Side-chain substitutions in a minibinder against a plasmid stabilization system protein

The target is a plasmid stabilization system protein from Pseudomonadota, or possibly one domain of it.

Target sequence: MPQVVLTEKATGDLNRLYEFLADKNPTAAINAIRAIKAALNELAVFPAQGRYFDDVYREWPVPFGSRGYLVLYRFEHDMVVIVSVRHQLEERYS

Starting binder, 63 residues: MSEEEEALRRLREEAERLRRRGRRAFIAVRGNPRYERALRILGRVRRLRKPSGTVYYIVEYED

The predicted pose of the binder on its target:
């Protein structure tokens, strides 16, 4: 089963998503990261099942709250590289 | 570019070392202390300094 590697951008995205919730709902902030963790674990089992974003990258949805998150990643050999994580509404602005 | 590729190659080596020890982990590319709180929710955070001076966070699954 491949290892999951977070880029610096993806790590910053996790922090940003956590901080967005943390002041008003610390429990939701923790649960958001846990939902992303669970999705990354599932993604590592089935890395080729993510929807194509382009020729290289794929998307994986993370159910959470009303919209959830999207994980942008690529899969190579024994490694899944997470390059971005964003709230689903943010997708429209990126 | 080659910096990202070099960092990923180094992290792959660490990931393989962990695999040989029977461990599974999320591995961050470049450590930034301000991001450590979110990473600690994913798992136990360990710092790994490469000879180049670059610091990586290794996040290990907790049972």
């Amino acid at each position: 089963m491949p290892q999951v590697v977070l880029t610096e951008k993806a790590t910053g995205d996790l922090n940003r998503l956590y901080e967005f919730l943390a002041d008003k709902n610390p429990t939701a902030a923790i649960n958001a990261i846990r939902a992303i963790k669970a999705a990354l674990n599932e993604l590592a089992v089935f890395p080729a099942q993510g929807r194509y974003f382009d020729d290289v990258y794929r998307e994986w949805p993370v159910p959470f709250g009303s919209r959830g998150y999207l994980v942008l990643y690529r899969f190579e050999h024994d490694m899944v590289v997470i390059v971005s994580v964003r709230h689903q509404l943010e997708e429209r602005y990126s | 570019m080659s910096e990202e590729e070099e960092a990923l190659r180094r992290l792959r080596e660490e990931a393989e070392r962990l695999r040989r020890r029977g461990r599974r982990a999320f591995i961050a590319v470049r450590g930034n202390p301000r991001y450590e709180r979110a990473l600690r929710i994913l798992g136990r955070v360990r710092r790994l300094r490469k000879p180049s001076g670059t610091v990586y966070y290794i996040v290990e699954y907790e049972d």

The site combines the edge of the target's first strand with a neighbouring helical surface. The binder's first strand pairs with the backbone of target Gln3, Val4 and Leu6, while its second helix lies against target Leu14, Tyr18 and Ile33. All structures and changes in binding described here come from computation, not experiment. Each variant is built on the best design so far and compared with it. Residues belong to the binder unless marked as the target's.

1. Leu42 to Met, in the second helix, comes with Lys50 to Arg, in the second strand. Predicted binding is essentially unchanged, and the starting design stays. Like leucine, methionine rests against target Ile33 and Lys37, and neither residue at position 50 steadily touches the target. Elsewhere, Leu8 gains target Val5, while Phe26 loses target Leu6 and Arg12 its salt bridge to target Glu76.

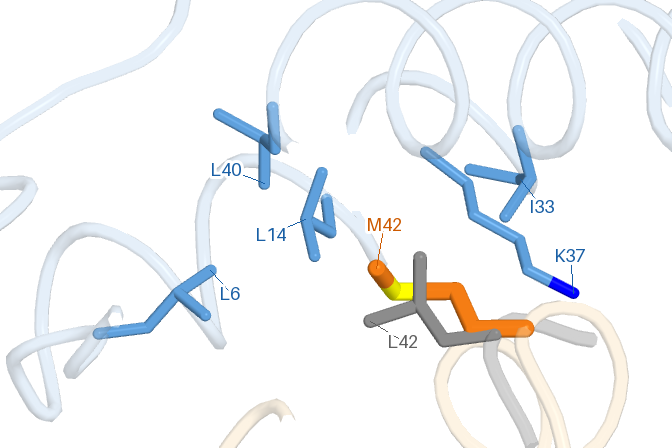
Leu42 to Met, with the old side chain gray, the new one orange, and target Leu6, Leu14, Ile33, Lys37 and Leu40 blue. The close-ups each come from a single predicted structure, whose polar contacts are dashed; the text follows the consensus of the predictions, so the two can differ.

2. With Ile27 to Leu in the first strand and Tyr35 to Val in the following loop, computed binding holds about level, and neither is kept. Leu27 preserves the hydrogen bonds to target Val4 and Leu6, which need only backbone atoms, and adds contact with target Val5. The smaller Val35 still meets target Thr11 and Asn15 but misses target Gly12, so small gains and losses may cancel.

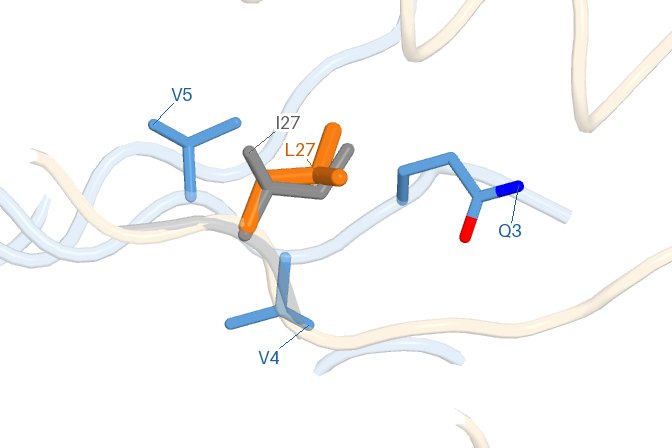
Ile27 to Leu beside target Gln3, Val4 and Val5.

3. Leu39 to Asp and Leu42 to His, both in the second helix, greatly reduce predicted binding. The leucines lie against target Thr11 and against target Ile33 and Lys37, respectively, whereas the variant has no reliable placement on the target. A likely cause is the cost of stripping water from polar groups where nonpolar ones sit comfortably.

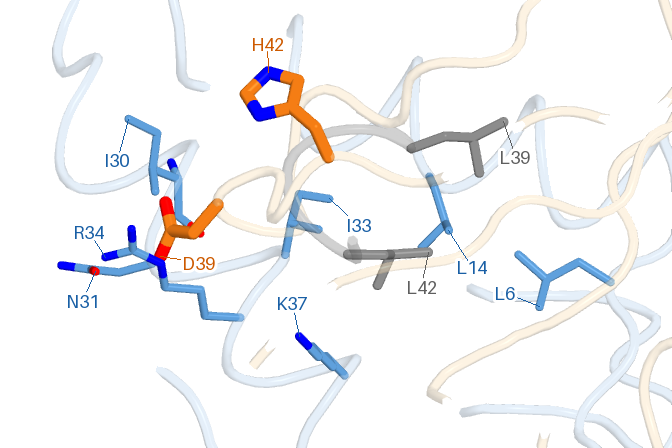
Leu39 to Asp and Leu42 to His, overlaid on the earlier design's pose, near target Leu14, Ile33 and Lys37.

4. Ala28 to Val, in the first strand, joins Arg30 to Lys, in the loop. The modelled interface improves greatly, and both are carried forward. Alanine only grazes target Leu6 and Thr11, while valine, a branched residue well suited to strands, settles against both. Lys30 touches target Glu8 as arginine does. Asn32 gains a hydrogen bond to that glutamate, and Val29 reaches target Val5. Better filling at position 28 is a plausible reason, though the two substitutions are not separated.

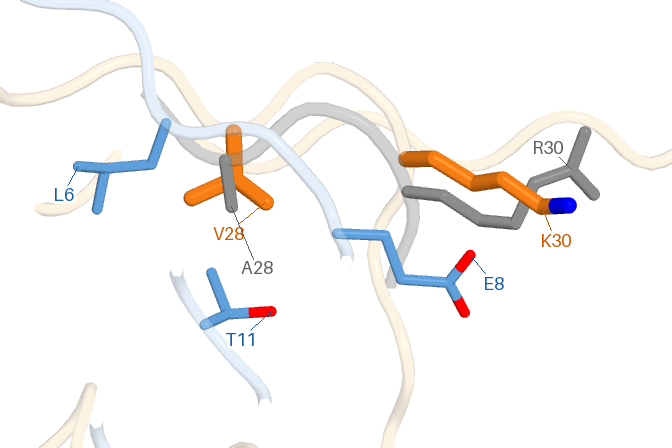
Ala28 to Val and Arg30 to Lys with target Leu6, Glu8 and Thr11.

5. Changing Ile41 to Leu and Leu42 to Asp is predicted to destabilize the complex severely. The original pair covers target Tyr18, Ile30, Ile33 and Lys37, but no dependable bound arrangement emerges for the variant. Aspartate is the stronger suspect, since it brings a charge onto a largely hydrophobic patch.

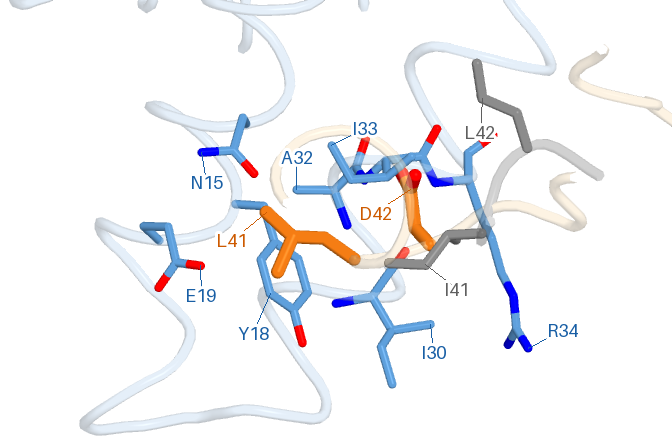
Ile41 to Leu and Leu42 to Asp, superimposed on the earlier design's pose, near target Tyr18, Ile30 and Ile33.

6. Phe26 to Arg and Val28 to Ala, both in the first strand, send computed binding far down. Phe26 normally nestles among target Val4, Lys37 and Leu40, and Val28 meets target Leu6 and Thr11. The variant cannot be placed with confidence. Since the starting design docks with Ala28, the arginine, a positive charge beside a target lysine, probably explains that loss.

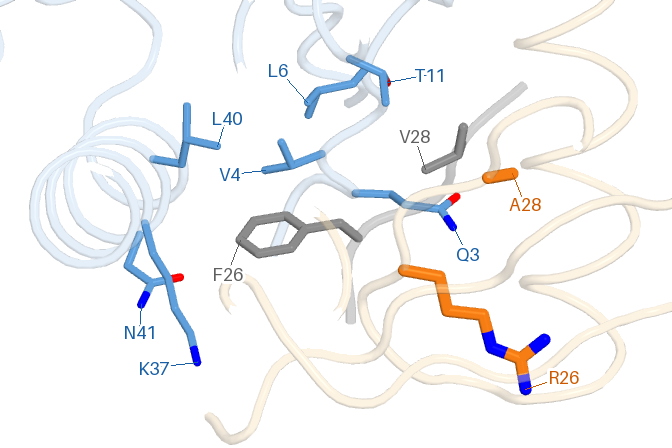
Phe26 to Arg and Val28 to Ala among target Val4, Leu6, Thr11, Lys37 and Leu40.

7. Val28 to Phe is paired with Ala38 to Val in the second helix, and the modelled interface deteriorates sharply. Despite its size, Phe28 only brushes the target strand, and Asn32 loses its bond to target Glu8. Val38 adds target Asn15 and Tyr18 to alanine's contacts with target Leu14 and Ile33. Extra bulk at either position may push the binder out of its close fit.

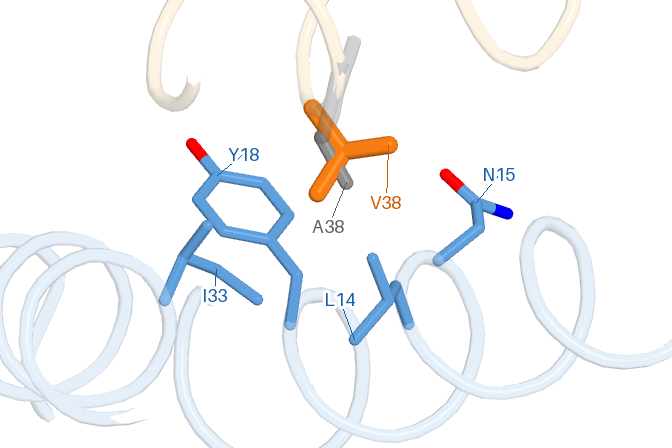
Ala38 to Val facing target Leu14, Asn15, Tyr18 and Ile33.

8. Leu42 to Met and Lys50 to Arg return, now alongside Val28 and Lys30. Predicted binding is improved, and both join the best design so far. The flexible methionine keeps target Ile33 and Lys37 and now also reaches target Leu14, while target Leu6 touches Phe26 instead of Val28. Arg50 has no lasting contact, making Met42 the likelier contributor. The same pair is neutral in variant 1, so its value depends on the surrounding sequence.

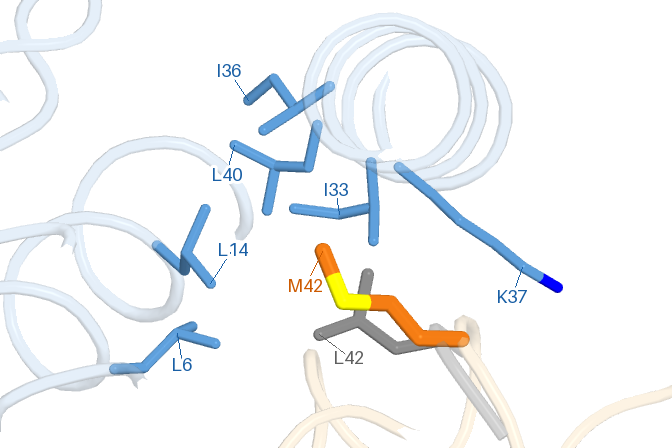
Leu42 to Met amid target Leu6, Leu14, Ile33 and Lys37.

9. Phe26 to Val and Ile27 to Val shorten adjacent strand residues, and computed binding drops steeply. Val26 keeps target Val4 and Leu6 but falls short of target Lys37 and Leu40. Val27 retains the backbone bonds yet loses packing against target Gln3 and Val5. Strand pairing apparently needs support from the side chains around it.

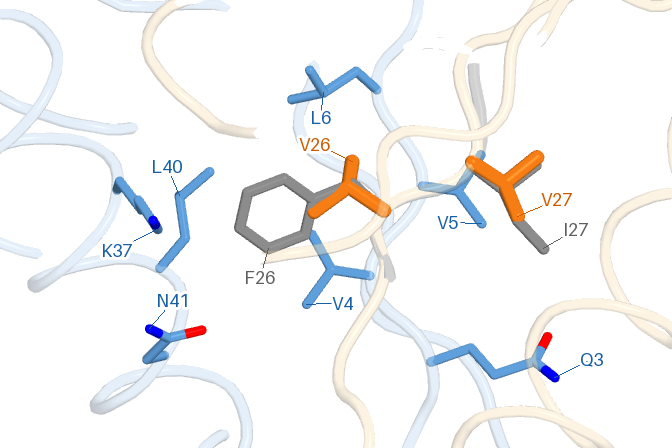
Phe26 to Val and Ile27 to Val with target Gln3, Val5, Lys37 and Leu40.

10. Together, Val28 to Met and Met42 to Tyr are predicted to destabilize the complex strongly. Met28 touches target Glu8 as well as target Thr11, and Tyr42 keeps methionine's partners. The losses lie nearby: Phe26 parts from target Lys37, Lys30 from target Glu8, and Arg37 from target Tyr18. The larger side chains may be displacing their neighbours.

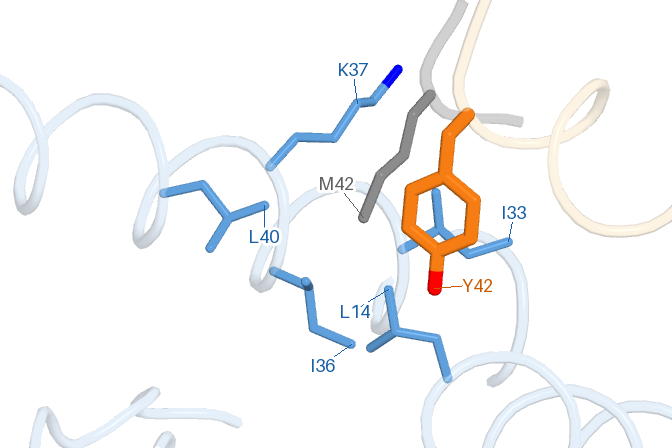
Met42 to Tyr against target Leu14, Ile33 and Lys37.

11. With Arg24 to Asn in the first strand and Lys30 to Asn in the loop, predicted binding is reduced. The long arginine reaches target Met1 and Asn41, whereas Asn24 finds no regular partner. Asn30 stays against target Glu8 and adds a hydrogen bond to it, which suggests that the cost lies in the lost reach at position 24.

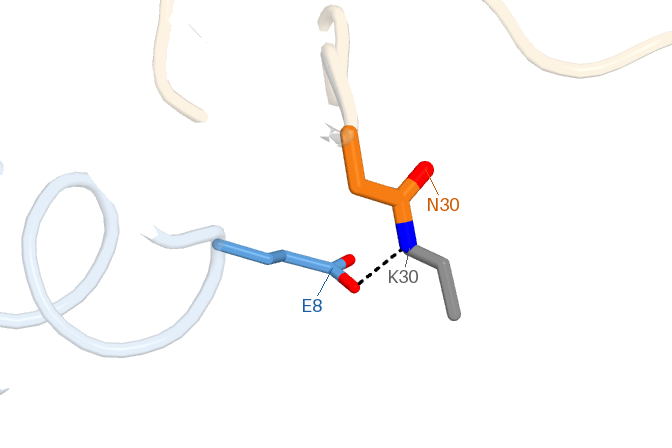
Lys30 to Asn next to target Glu8.

12. Asn32 to Tyr in the loop and Ala38 to Tyr in the second helix make the modelled interface much worse. Tyr32 still hydrogen-bonds to target Glu8 but no longer rests against it. Tyr38 adds target Asn15 and Tyr18 and bonds to the backbone of target Thr11, which Leu39 stops touching. As in variant 7, added contacts at position 38 may reflect crowding.

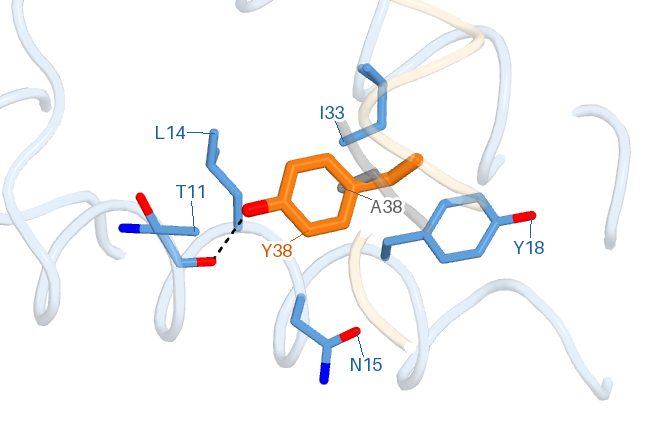
Ala38 to Tyr beside target Thr11, Leu14, Asn15, Tyr18 and Ile33.

13. The first strand takes Arg24 to His and Val28 to Arg, and computed binding goes down heavily. The old residues touch target Met1, Asn41 and Thr11, but the variant's position is too uncertain to assign contacts. A long, charged arginine probably fits poorly in the space that valine occupies.

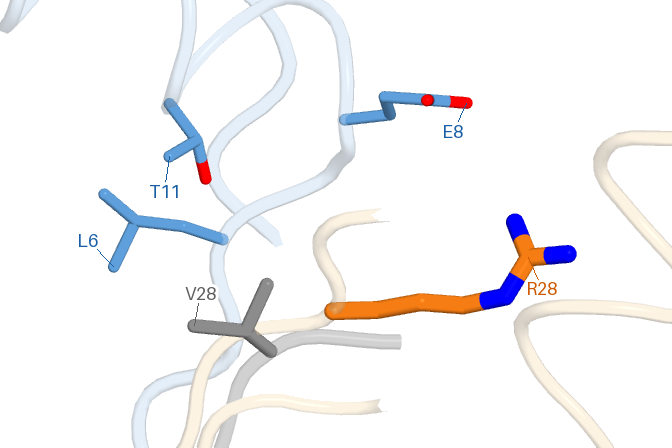
Val28 to Arg near target Leu6, Glu8 and Thr11.

14. Ile27 to Trp, with Arg37 to Phe in the second helix, leaves predicted binding much reduced. Trp27 keeps its strand pairing and hydrogen-bonds to target Gln3, but Ala25 loses its backbone bond to that residue. Phe37 still leans on target Tyr18 yet, being uncharged, cannot replace arginine's salt bridge to target Glu19. Either loss could contribute.

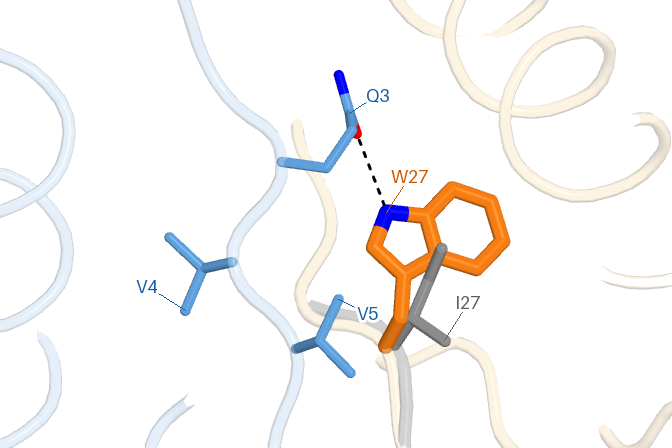
Ile27 to Trp along target Gln3, Val4 and Val5.

15. After Lys30 to Ala and Ile41 to Leu, the modelled interface deteriorates markedly. Direct contacts do not explain this: Ala30 still meets target Glu8, and Leu41 target Tyr18, Ile30 and Ile33. However, Arg37 loses its salt bridge, Val29 leaves target Val5, and Asn32 loosens against target Glu8, hinting at a subtle shift across the interface.

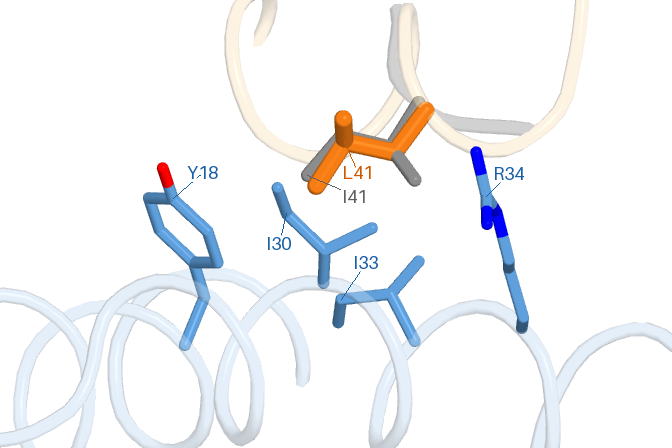
Ile41 to Leu with target Tyr18, Ile30, Ile33 and Arg34.

16. Ala15 to Val, in the first helix, accompanies Met42 to Leu. The pair is predicted to destabilize the complex greatly. Position 15 hardly reaches target Gln3 with either residue. Leu42 gives up target Leu14, and target Leu6 passes from Phe26 back to Val28. This mirrors variant 8 and supports a role for methionine, although Val15 may carry its own cost.

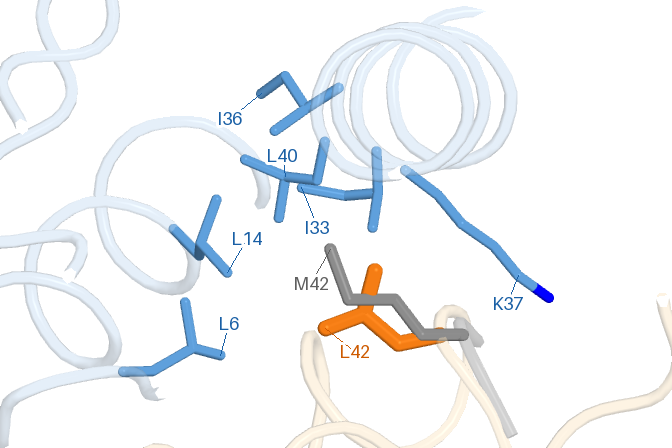
Met42 to Leu among target Leu6, Leu14, Ile33 and Lys37.

17. Lys30 to Ile and Ile41 to Ala lower computed binding by a wide margin. Ile30 only skims target Glu8, and Asn32 loses its hydrogen bond there. Ala41 keeps target Ile33 but cannot span to target Tyr18 and Ile30, probably leaving hydrophobic surface poorly covered even though Ala38 now touches that tyrosine.

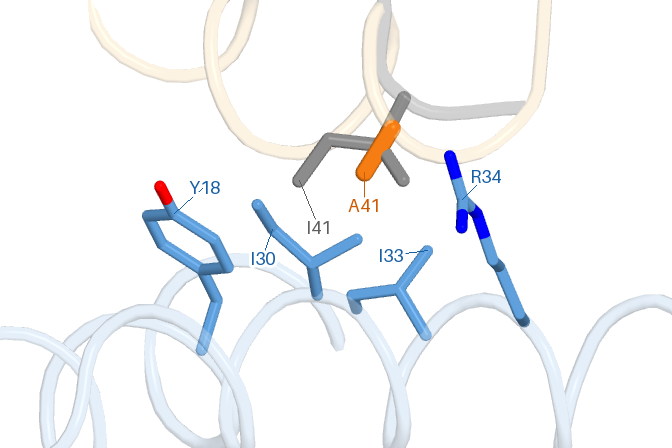
Ile41 to Ala opposite target Tyr18, Ile30 and Ile33.

18. With Ile27 to Ala and Lys30 to Arg, predicted binding is sharply reduced. Ala27 keeps its backbone bonds and its contact with target Val5 but loses target Gln3, while Arg30 gains a salt bridge to target Glu8. These contacts hardly explain so large a drop. Alanine's weaker preference for strands may matter, as may undoing part of variant 4.

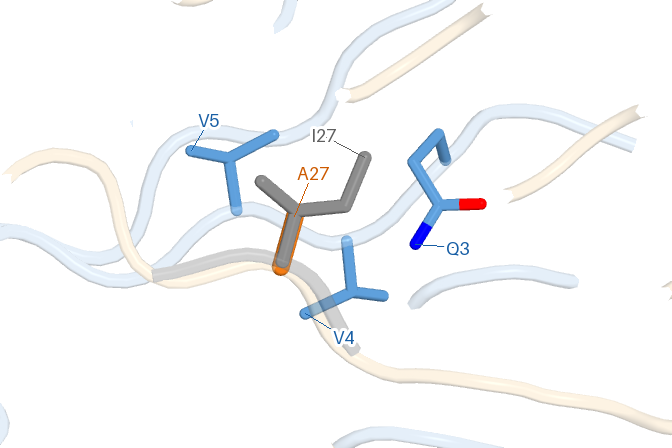
Ile27 to Ala alongside target Gln3, Val4 and Val5.

19. Arg37 to Leu and Leu39 to Thr alter the second helix, and the modelled interface deteriorates severely, with no trustworthy docking left. Leucine cannot form arginine's salt bridge to target Glu19, and threonine offers target Thr11 less nonpolar surface than Leu39 does. Both could loosen the helix's hold.

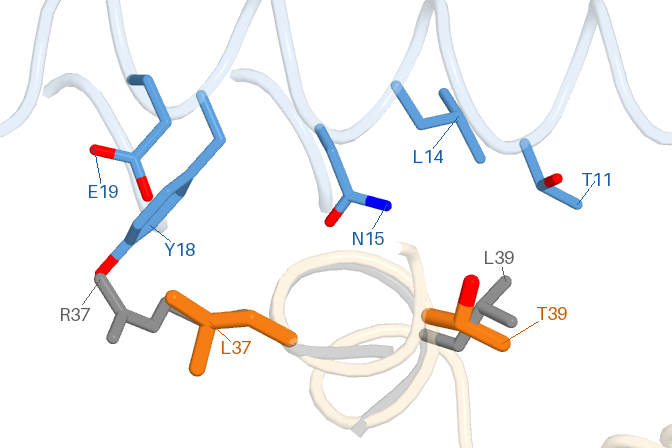
Arg37 to Leu and Leu39 to Thr near target Thr11, Tyr18 and Glu19.

The best design overall is variant 8, which carries Ala28 to Val, Arg30 to Lys, Leu42 to Met and Lys50 to Arg. Its predicted binding is far better than that of the starting design, and its interface is modelled with confidence.

Final sequence: MSEEEEALRRLREEAERLRRRGRRAFIVVKGNPRYERALRIMGRVRRLRRPSGTVYYIVEYED

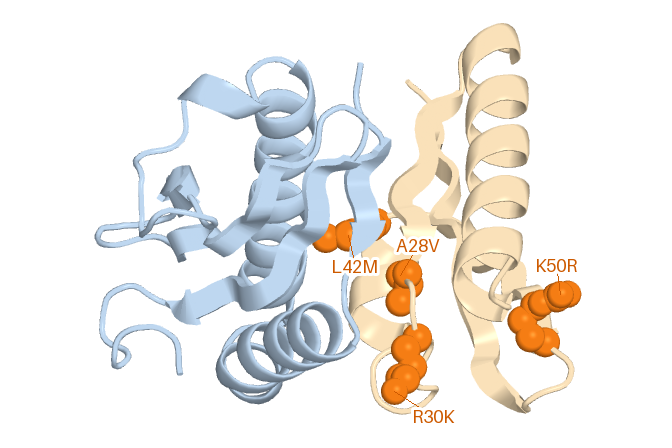
The whole final complex, with the target pale blue, the binder pale orange and the side chains that differ from the start as orange spheres.

Because the substitutions come in pairs, preferences at single positions are inferences. Along the target's strand, the predictions favor backbone pairing through Ala25, Ile27 and Val29, backed by well-fitted nonpolar side chains: a large ring at position 26, isoleucine or leucine at 27, and a compact valine at 28. At the margins they favor a long Arg24, with Lys30 and Asn32 beside target Glu8.

Against the target's helices, the predictions favor Arg37 paired with target Glu19, a small Ala38, a nonpolar Leu39, Ile41 across target Tyr18, Ile30 and Ile33, and a flexible Met42 reaching target Leu14. They disfavor charged or polar residues at positions 26, 28, 39 and 42, extra bulk at 28 and 38, and shorter side chains at 26, 27 and 41. An added hydrogen bond or salt bridge does not guarantee better computed binding, and the models consistently prefer side chains that fit the space available.